# Working across an antibody interface with ClpS

The starting design is an antibody Fv resting on a mostly helical patch of Bdellovibrio ClpS, the ATP-dependent Clp protease adapter protein. All structures and binding effects here are inferred by computation, not observed in experiments.

Target sequence: MSTRPLNNPDFDLDIDNETEEPKQYKVLLMNDDYTPMDFVIFVLKKFFNKNETDAYQIMLDVHNKGSGLCGIYTFEVAESKVSQVNQFSKANQHPLTATLEEM

Starting design: VH: QVQLVQSGAEVKKPGASVKVSCKASGYTFTDDTMQWVRQAPGQGLEWMGEIFPSVGEAEYTENFKDRVTMTRDTSTSTVYMELSSLRSEDTAVYYCARFPYGPEKLLTLDVWGQGTLVTVSS VL: DIQMTQSPSSLSASVGDRVTITCGASENIDDNLNWYQQKPGKAPKLLIYGASSLEDGVPSRFSGSGSGTDFTLTISSLQPEDFATYYCQNTKELPLTFGQGTKVEIK

Computed backbone of the complex, before any changes:
């Protein structure tokens, strides 16, 4: 939604000439000591459409590196993915969380 | 020692249902998925689907999704496969097999149950 | 779905022969391929995982090779106990499809 004024006589100096490319955000799964491995795999397959091998590699990254990159999206999509994962984890009583981070 | 023990052989009539159990021992039941594979007499192996024990969700092949239900009971470390609306071509040995996510044996069916023969005849 | 095609469907060979079984995938699966051995009346047994890694306890005469779409199981010196049917399996994505099998008979 644009909130820019319709009446813009001073916009000859308009800095809105910047590229309107949407900023992209990483969605990360965060490590914890309690979430079962098959649950992490399920989340990756269900919410991020990962195949068997990609889901497994991301799960290993979560375990070994503290976080795993699930995908790169616009803010609104990234926020939706984070919300879906965190709600699903809570509903299943697991501490697994997702976060988003600007690229 | 990882072990998968399945329920015994069954004889069914067309149109009935069968529920095969697979009891797991020797590992953390909720760490790995359980897969189901069947084999008709003289035929090859056919992957049917998988279940995630920690969440109780399953994925099925297109061929079976309308007739198969996979469930689990974490208190007994047991998975179940129920196939409904049986036909004579469902006569097969049904196997459960573990699909581990451990670091050493990636993406393998490393331990198999002994198989359960289901015979569908009129 | 990824289709797995084995060749040959059956073969007959003498003890000591080198036996080669091939498996083709309908699309690239990198090295996500397993090989299983099944003897009559028994469950399948894992032999090779990740295209080329030998499962513990499997004799060293078994080996696997290939990547992408073309894979090979080799038995360097066939033994009488190797009479069995061999299956390849895709593990890259669901469904985890099997090849149709290769029956090995000792002549």
């Amino acid at each position: 939604m644009s909130t820019r004024p319709l009446n813009n006589p001073d916009f000859d100096l308009d800095i809105d000439n910047e590229t309107e490319e949407p900023k992209q955000y990483k969605v990360l799964l965060m490590n914890d000591d309690y979430t079962p491995m098959d649950f992490v795999i399920f989340v990756l397959k269900k919410f991020f459409n990962k195949n068997e091998t990609d889901a497994y590699q991301i799960m290993l990254d979560v375990h070994n590196k503290g976080s795993g990159l699930c995908g790169i999206y616009t803010f609104e999509v990234a926020e939706s993915k984070v919300s879906q994962v965190n709600q699903f984890s809570k509903a299943n009583q697991h501490p697994l969380t997702a976060t988003l981070e600007e690229m | 020692q990882v072990q998968l023990v399945q329920s015994g052989a069954e004889v069914k009539k067309p149109g009935a249902s069968v529920k095969v159990s697979c009891k797991a021992s020797g590992y953390t039941f909720t760490d790995d998925t359980m897969q189901w594979v069947r084999q008709a007499p003289g035929q090859g192996l056919e992957w049917m689907g998988e279940i995630f024990p920690s969440v109780g969700e399953a994925e099925y092949t297109e061929n079976f999704k309308d007739r198969v239900t996979m469930t689990r009971d974490t208190s007994t470390s047991t998975v179940y496969m129920e196939l409904s609306s049986l036909r004579s071509e469902d006569t097969a040995v049904y196997y459960c097999a573990r699909f581990p996510y451990g670091p050493e044996k990636l993406l393998t069916l490393d331990v198999w149950g002994q198989g359960t023969l289901v015979t569908v005849s009129s | 779905d990824i289709q797995m095609t084995q060749s040959p469907s059956s073969l007959s060979a003498s003890v000591g022969d080198r036996v080669t079984i091939t498996c083709g995938a309908s699309e690239n699966i990198d090295d996500n391929l397993n090989w299983y051995q099944q003897k009559p009346g028994k469950a399948p047994k894992l032999l090779i995982y990740g295209a080329s890694s030998l499962e513990d306890g499997v004799p060293s005469r078994f080996s696997g090779s290939g990547s992408g779409t073309d894979f090979t199981l080799t038995i360097s010196s066939l033994q009488p106990e190797d009479f069995a049917t061999y299956y390849c399996q895709n593990t890259k994505e669901l469904p985890l499809t099997f090849g149709q099998g290769t029956k090995v008979e000792i002549k």

Numbering runs sequentially along each chain, without an antibody scheme. CDR-H2 covers target D38, F39 and F42 and forms a salt bridge with K45. CDR-H3 stretches from target M37 to Y56, while the light chain meets target E52 and T53. Each variant is built from and compared with the reference, the best design so far.

## The heavy-chain loops

With heavy-chain Y101W+L107Q in place, predicted binding is about the same as for the reference. The tryptophan trades target M37 for E52, while the glutamine leaves target T53, keeps Y56 and hydrogen-bonds to the E52 backbone. Neither edit is kept.

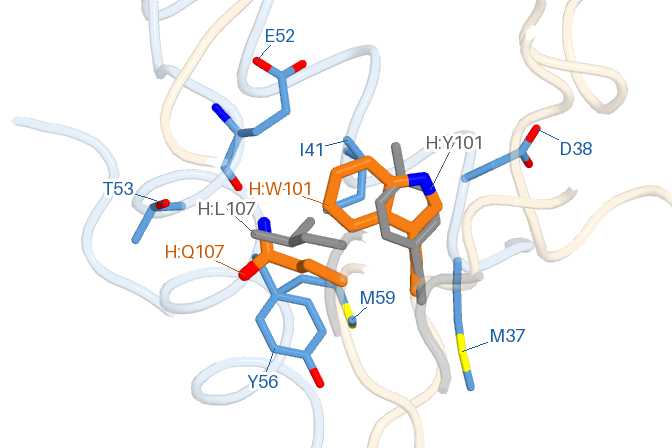
Heavy-chain Y101W+L107Q near target I41, E52 and Y56, with old side chains gray, new ones orange and target residues blue. These views use one predicted model apiece and draw its polar contacts as dashes; some don't hold up in repeat predictions, and the text doesn't count them.

With heavy-chain F52I+S54R, the modelled complex seems far more loosely bound. No reliable pose emerges. The original phenylalanine lies against target D38, I41, F42 and K45, and the serine hydrogen-bonds to D38 and the F39 backbone, so either replacement could be costly.

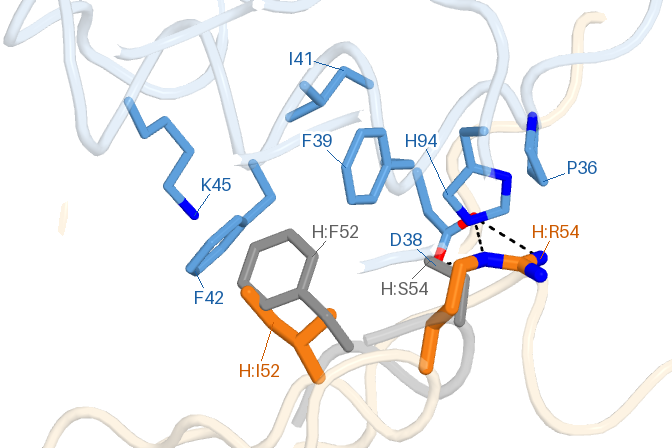
Heavy-chain F52I+S54R with target D38, F39, I41 and F42.

Carrying heavy-chain Y101W alone, the binder is expected to attach with equal firmness. The larger ring retains target D38, I41 and Y56 but loses M37, suggesting that either aromatic fits. The tyrosine stays in the reference.

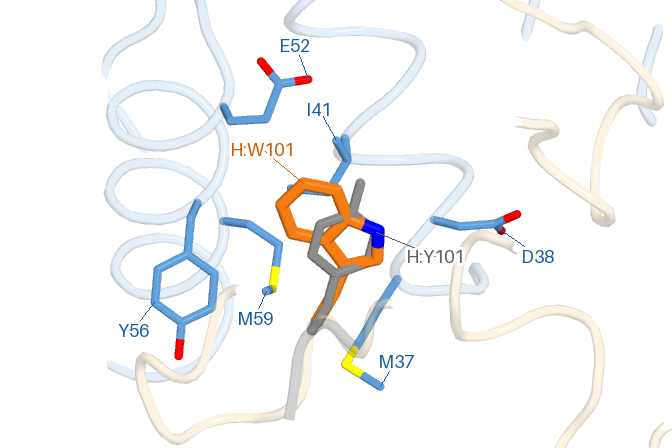
Heavy-chain Y101W among target M37, D38, I41 and Y56.

## Around target K45 and E52

If light-chain L96H is applied, predicted binding stays flat. Histidine rests against target E52, which leucine only grazes, but light-chain L94 loses its own contact there. These shifts may cancel, and the edit is dropped.

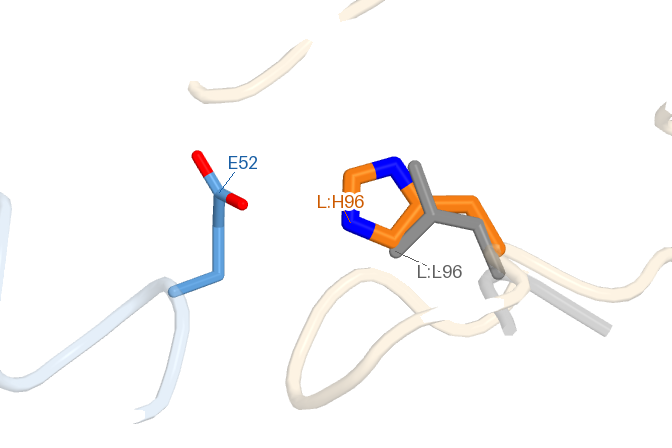
Light-chain L96H beside target E52.

The light-chain L94T variant is predicted to be the stronger binder and becomes the reference. Threonine still touches target E52, while target K45 gains a salt bridge with heavy-chain E59 and loses contact with heavy-chain F52. A small polar side chain plausibly suits this charged patch better than leucine.

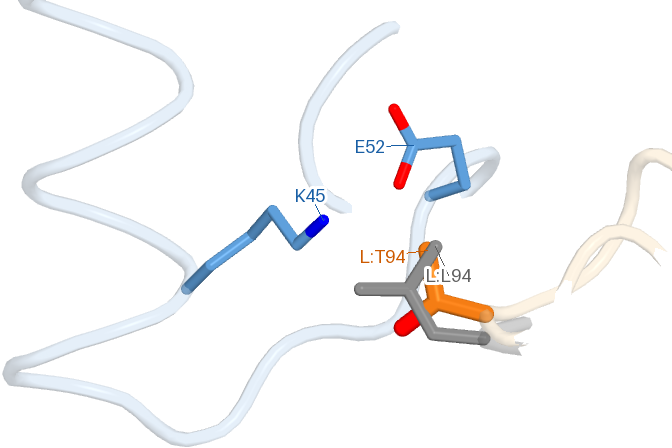
Light-chain L94T near target K45 and E52.

Heavy-chain E50D+S54E amounts to a predicted setback. The shorter aspartate loses the salt bridge to target K45 yet remains near the like charge of target E52. The new glutamate reaches target H94 but gives up two of serine's hydrogen bonds, to D38 and F39. Either edit could be responsible.

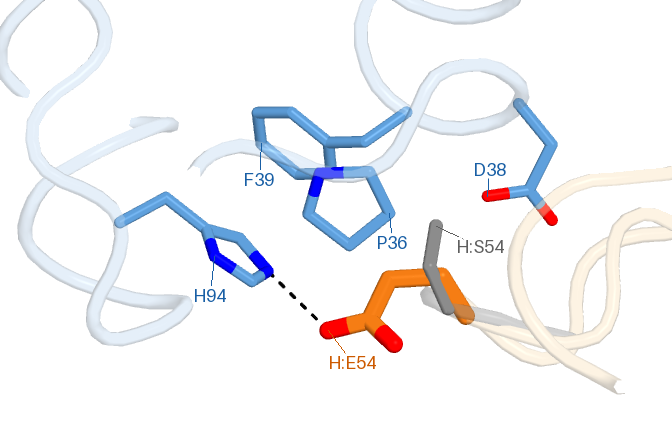
Heavy-chain S54E with target P36, D38, F39 and H94.

With light-chain E93H+T94N in place, computed binding is weaker than for the reference. Histidine picks up target N51, but asparagine only skims E52. Losing threonine's snug fit may outweigh the new contact.

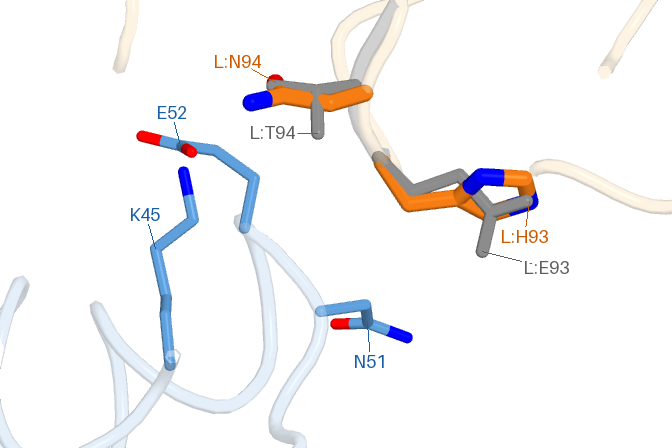
Light-chain E93H+T94N near target K45, N51 and E52.

## CDR-H1 and CDR-H3

With heavy-chain T30Y+L107W, the modelled complex seems much more loosely bound. Tyrosine settles against target P36, and tryptophan keeps Y56 but loses T53. Backbone hydrogen bonds from heavy-chain D31 and G102 to target D38 and Y56 disappear, perhaps because the added bulk displaces the loops.

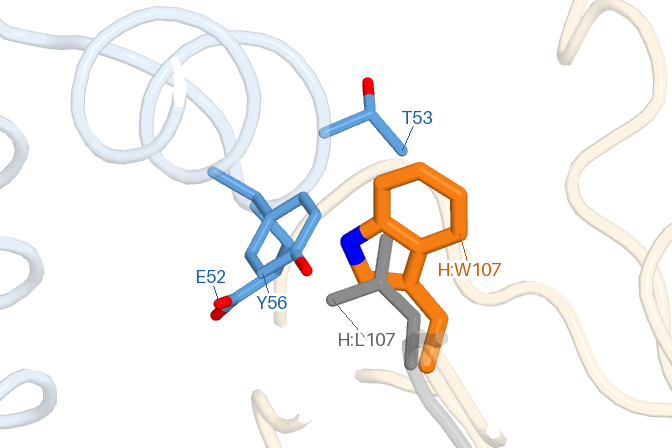
Heavy-chain L107W beside target E52, T53 and Y56.

Carrying heavy-chain D31E, the binder is expected to hold just as firmly. The longer side chain shifts its packing from target M37 to P36 and hydrogen-bonds to the M37 backbone, while the backbone bond to target D38 survives. The edit is not kept.

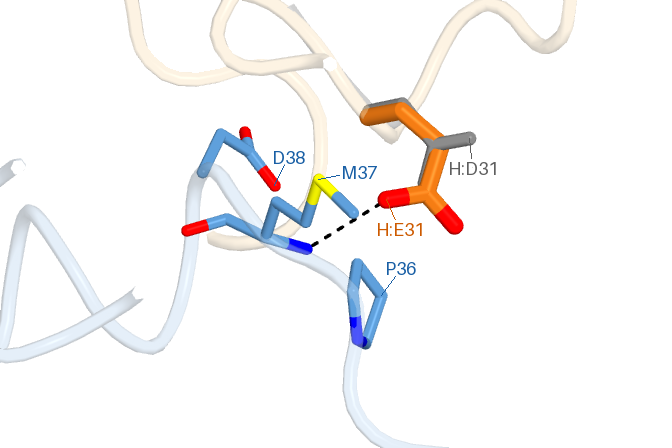
Heavy-chain D31E with target P36, M37 and D38.

If heavy-chain G102F+P103M is applied, predicted binding goes down. Phenylalanine reaches target M37 but lacks glycine's backbone hydrogen bond to Y56, and methionine finds no lasting partner. Glycine and proline both strongly influence backbone shape, so replacing them may distort the loop.

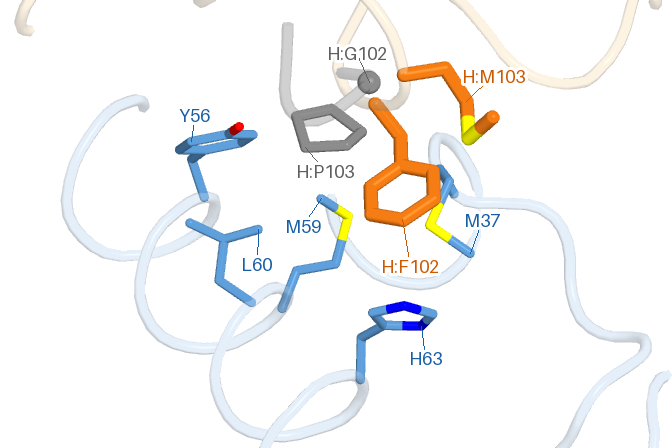
Heavy-chain G102F+P103M near target M37, Y56 and M59.

## CDR-H2 and the patch around target T53

The heavy-chain T33D+E50Y variant is predicted to be the weaker binder by far. Its pose is too uncertain to assign contacts. Plausibly, aspartate is repelled by nearby target D38, and tyrosine cannot replace the salt bridge to target K45.

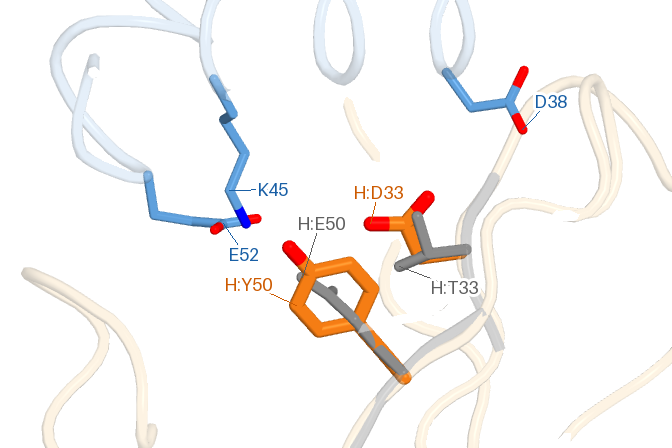
Heavy-chain T33D+E50Y laid onto the earlier design's pose, with target D38, K45 and E52.

Heavy-chain V55T+L107H amounts to a large predicted setback. Threonine keeps target F39 and F88 but loses F42, bringing a hydroxyl into an aromatic patch that probably prefers valine. Histidine retains leucine's partners, target T53 and Y56, though its ring could also carry a cost.

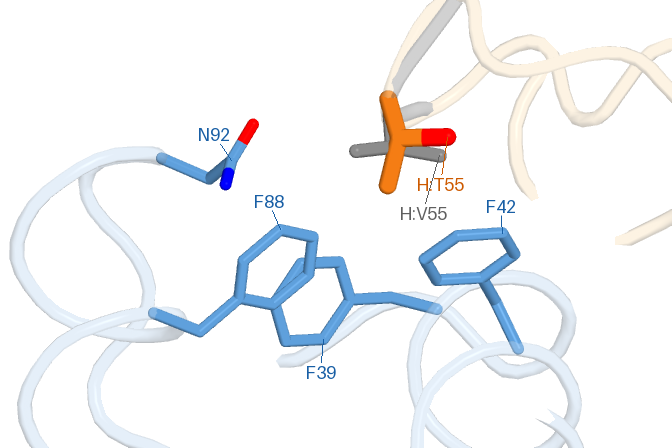
Heavy-chain V55T among target F39, F42, F88 and N92.

With heavy-chain L107Y + light-chain T91R in place, computed binding is weaker than for the reference. Tyrosine, like tryptophan earlier, holds target Y56 and loses T53. Arginine might seem a natural partner for target E52, but it forms no salt bridge and hardly makes contact.

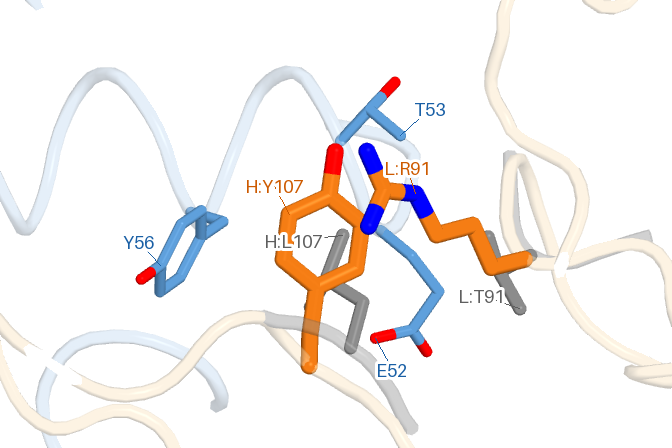
Heavy-chain L107Y + light-chain T91R near target E52, T53 and Y56.

With light-chain T91G+K92N, the modelled complex seems more loosely bound. Asparagine preserves the backbone hydrogen bonds to target E52 and T53 and adds another bond to T53, while glycine stays peripheral. The contacts do not explain the loss.

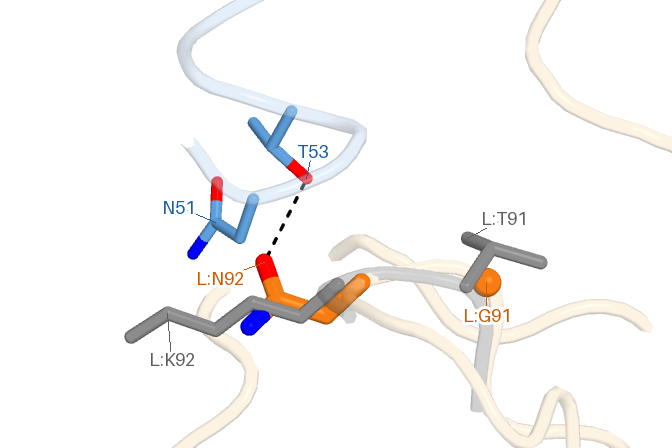
Light-chain T91G+K92N with target N51 and T53.

## From target D38 across to E52

Carrying heavy-chain S54Y, the binder is expected to attach far less firmly. Like glutamate, tyrosine reaches target H94 and sacrifices two of serine's hydrogen bonds. Target D38 also loses its contacts with heavy-chain D31 and Y101. This single edit suggests that the site needs a small hydrogen-bonding side chain.

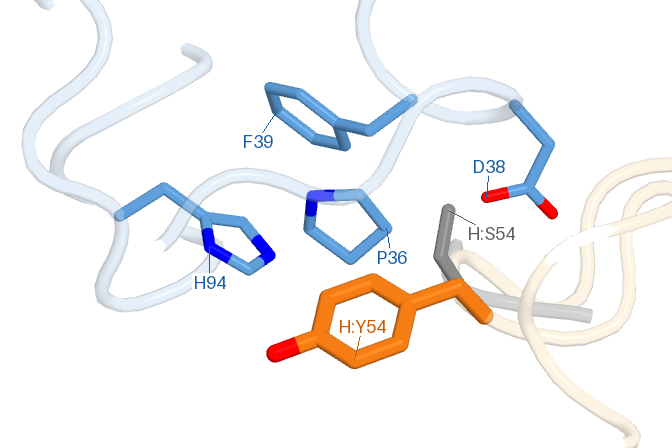
Heavy-chain S54Y beside target P36, D38, F39 and H94.

If heavy-chain D32S+Y101W is applied, predicted binding goes up, and both edits join the reference. Tryptophan keeps tyrosine's packing partners, adds target M59 and lies against E52 instead of hydrogen-bonding to it. The backbone bond to target D38 passes from heavy-chain D31 to T30, and heavy-chain G102 loses its bond to target Y56. Serine only brushes target D38, but removing an acid there may ease repulsion. Y101W alone is neutral in the starting design, which points to D32S or the combination, although the background now differs.

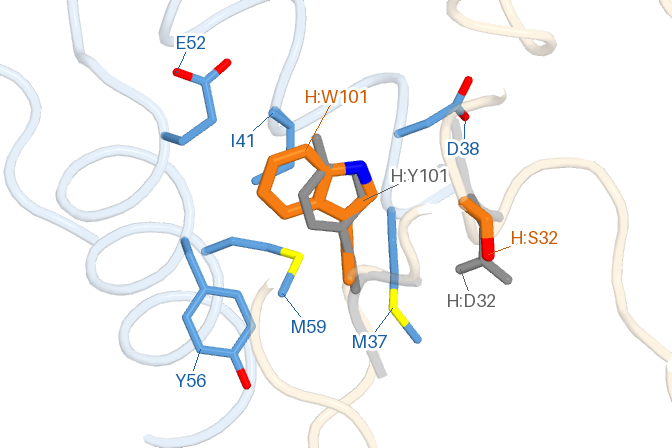
Heavy-chain D32S+Y101W with target D38, E52, Y56 and M59.

The heavy-chain E104G + light-chain T91S variant is predicted to be the stronger binder, and both edits are kept. Neither position makes substantial contact before or after. Elsewhere, heavy-chain P53 meets target D38, and heavy-chain F99 and L107 meet target E52, while heavy-chain W101 and L107 release target M37 and T53, respectively. The benefit is probably indirect, perhaps from loops resettling or reduced negative charge, and cannot be assigned to either edit.

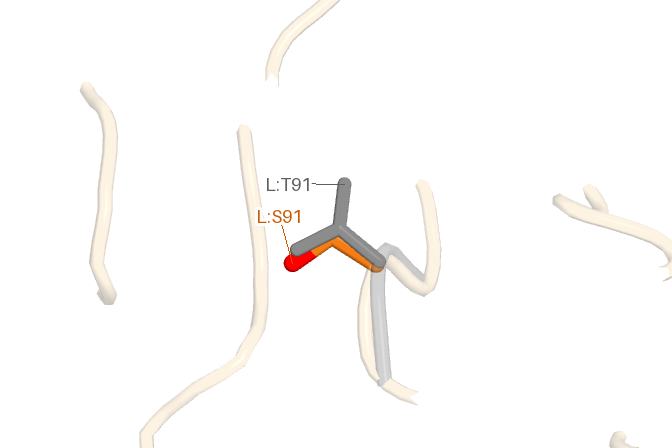
Light-chain T91S, with no target residue close enough to draw.

## The whole interface

That variant is the best overall, predicted to bind far better than the start, with a confidently modelled interface. It carries heavy-chain D32S+Y101W+E104G and light-chain T91S+L94T.

Final design: VH: QVQLVQSGAEVKKPGASVKVSCKASGYTFTDSTMQWVRQAPGQGLEWMGEIFPSVGEAEYTENFKDRVTMTRDTSTSTVYMELSSLRSEDTAVYYCARFPWGPGKLLTLDVWGQGTLVTVSS VL: DIQMTQSPSSLSASVGDRVTITCGASENIDDNLNWYQQKPGKAPKLLIYGASSLEDGVPSRFSGSGSGTDFTLTISSLQPEDFATYYCQNSKETPLTFGQGTKVEIK

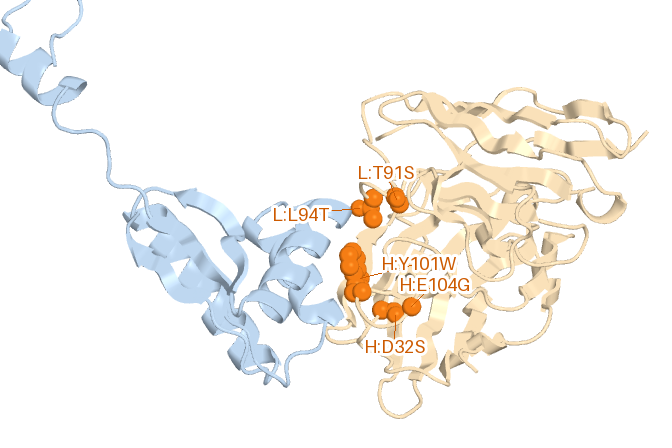
The final complex, with the target pale blue, the binder pale orange and side chains that differ from the start as orange spheres.

The predictions favor a well-preserved CDR-H2: aromatic heavy-chain F52 over target I41 and F42, small heavy-chain S54 bonded to target D38 and F39, and nonpolar heavy-chain V55 against the target's phenylalanines. Glutamates at heavy-chain 50 and 59 reach target K45. Around target Y56, they favor an aromatic at heavy-chain 101 and leucine at 107, where glutamine appears tolerable. Target E52 and T53 suit backbone bonds from light-chain 92, with threonine nearby at light-chain 94.

They also lean toward small, uncharged residues at heavy-chain 32 and 104, though both appear only in paired edits. The clearest thing to avoid is bulk at heavy-chain 54. Paired edits argue more tentatively against rings at heavy-chain 107, losing the heavy-chain E50 salt bridge, adding acids beside target D38, and replacing the glycine and proline at heavy-chain 102 and 103.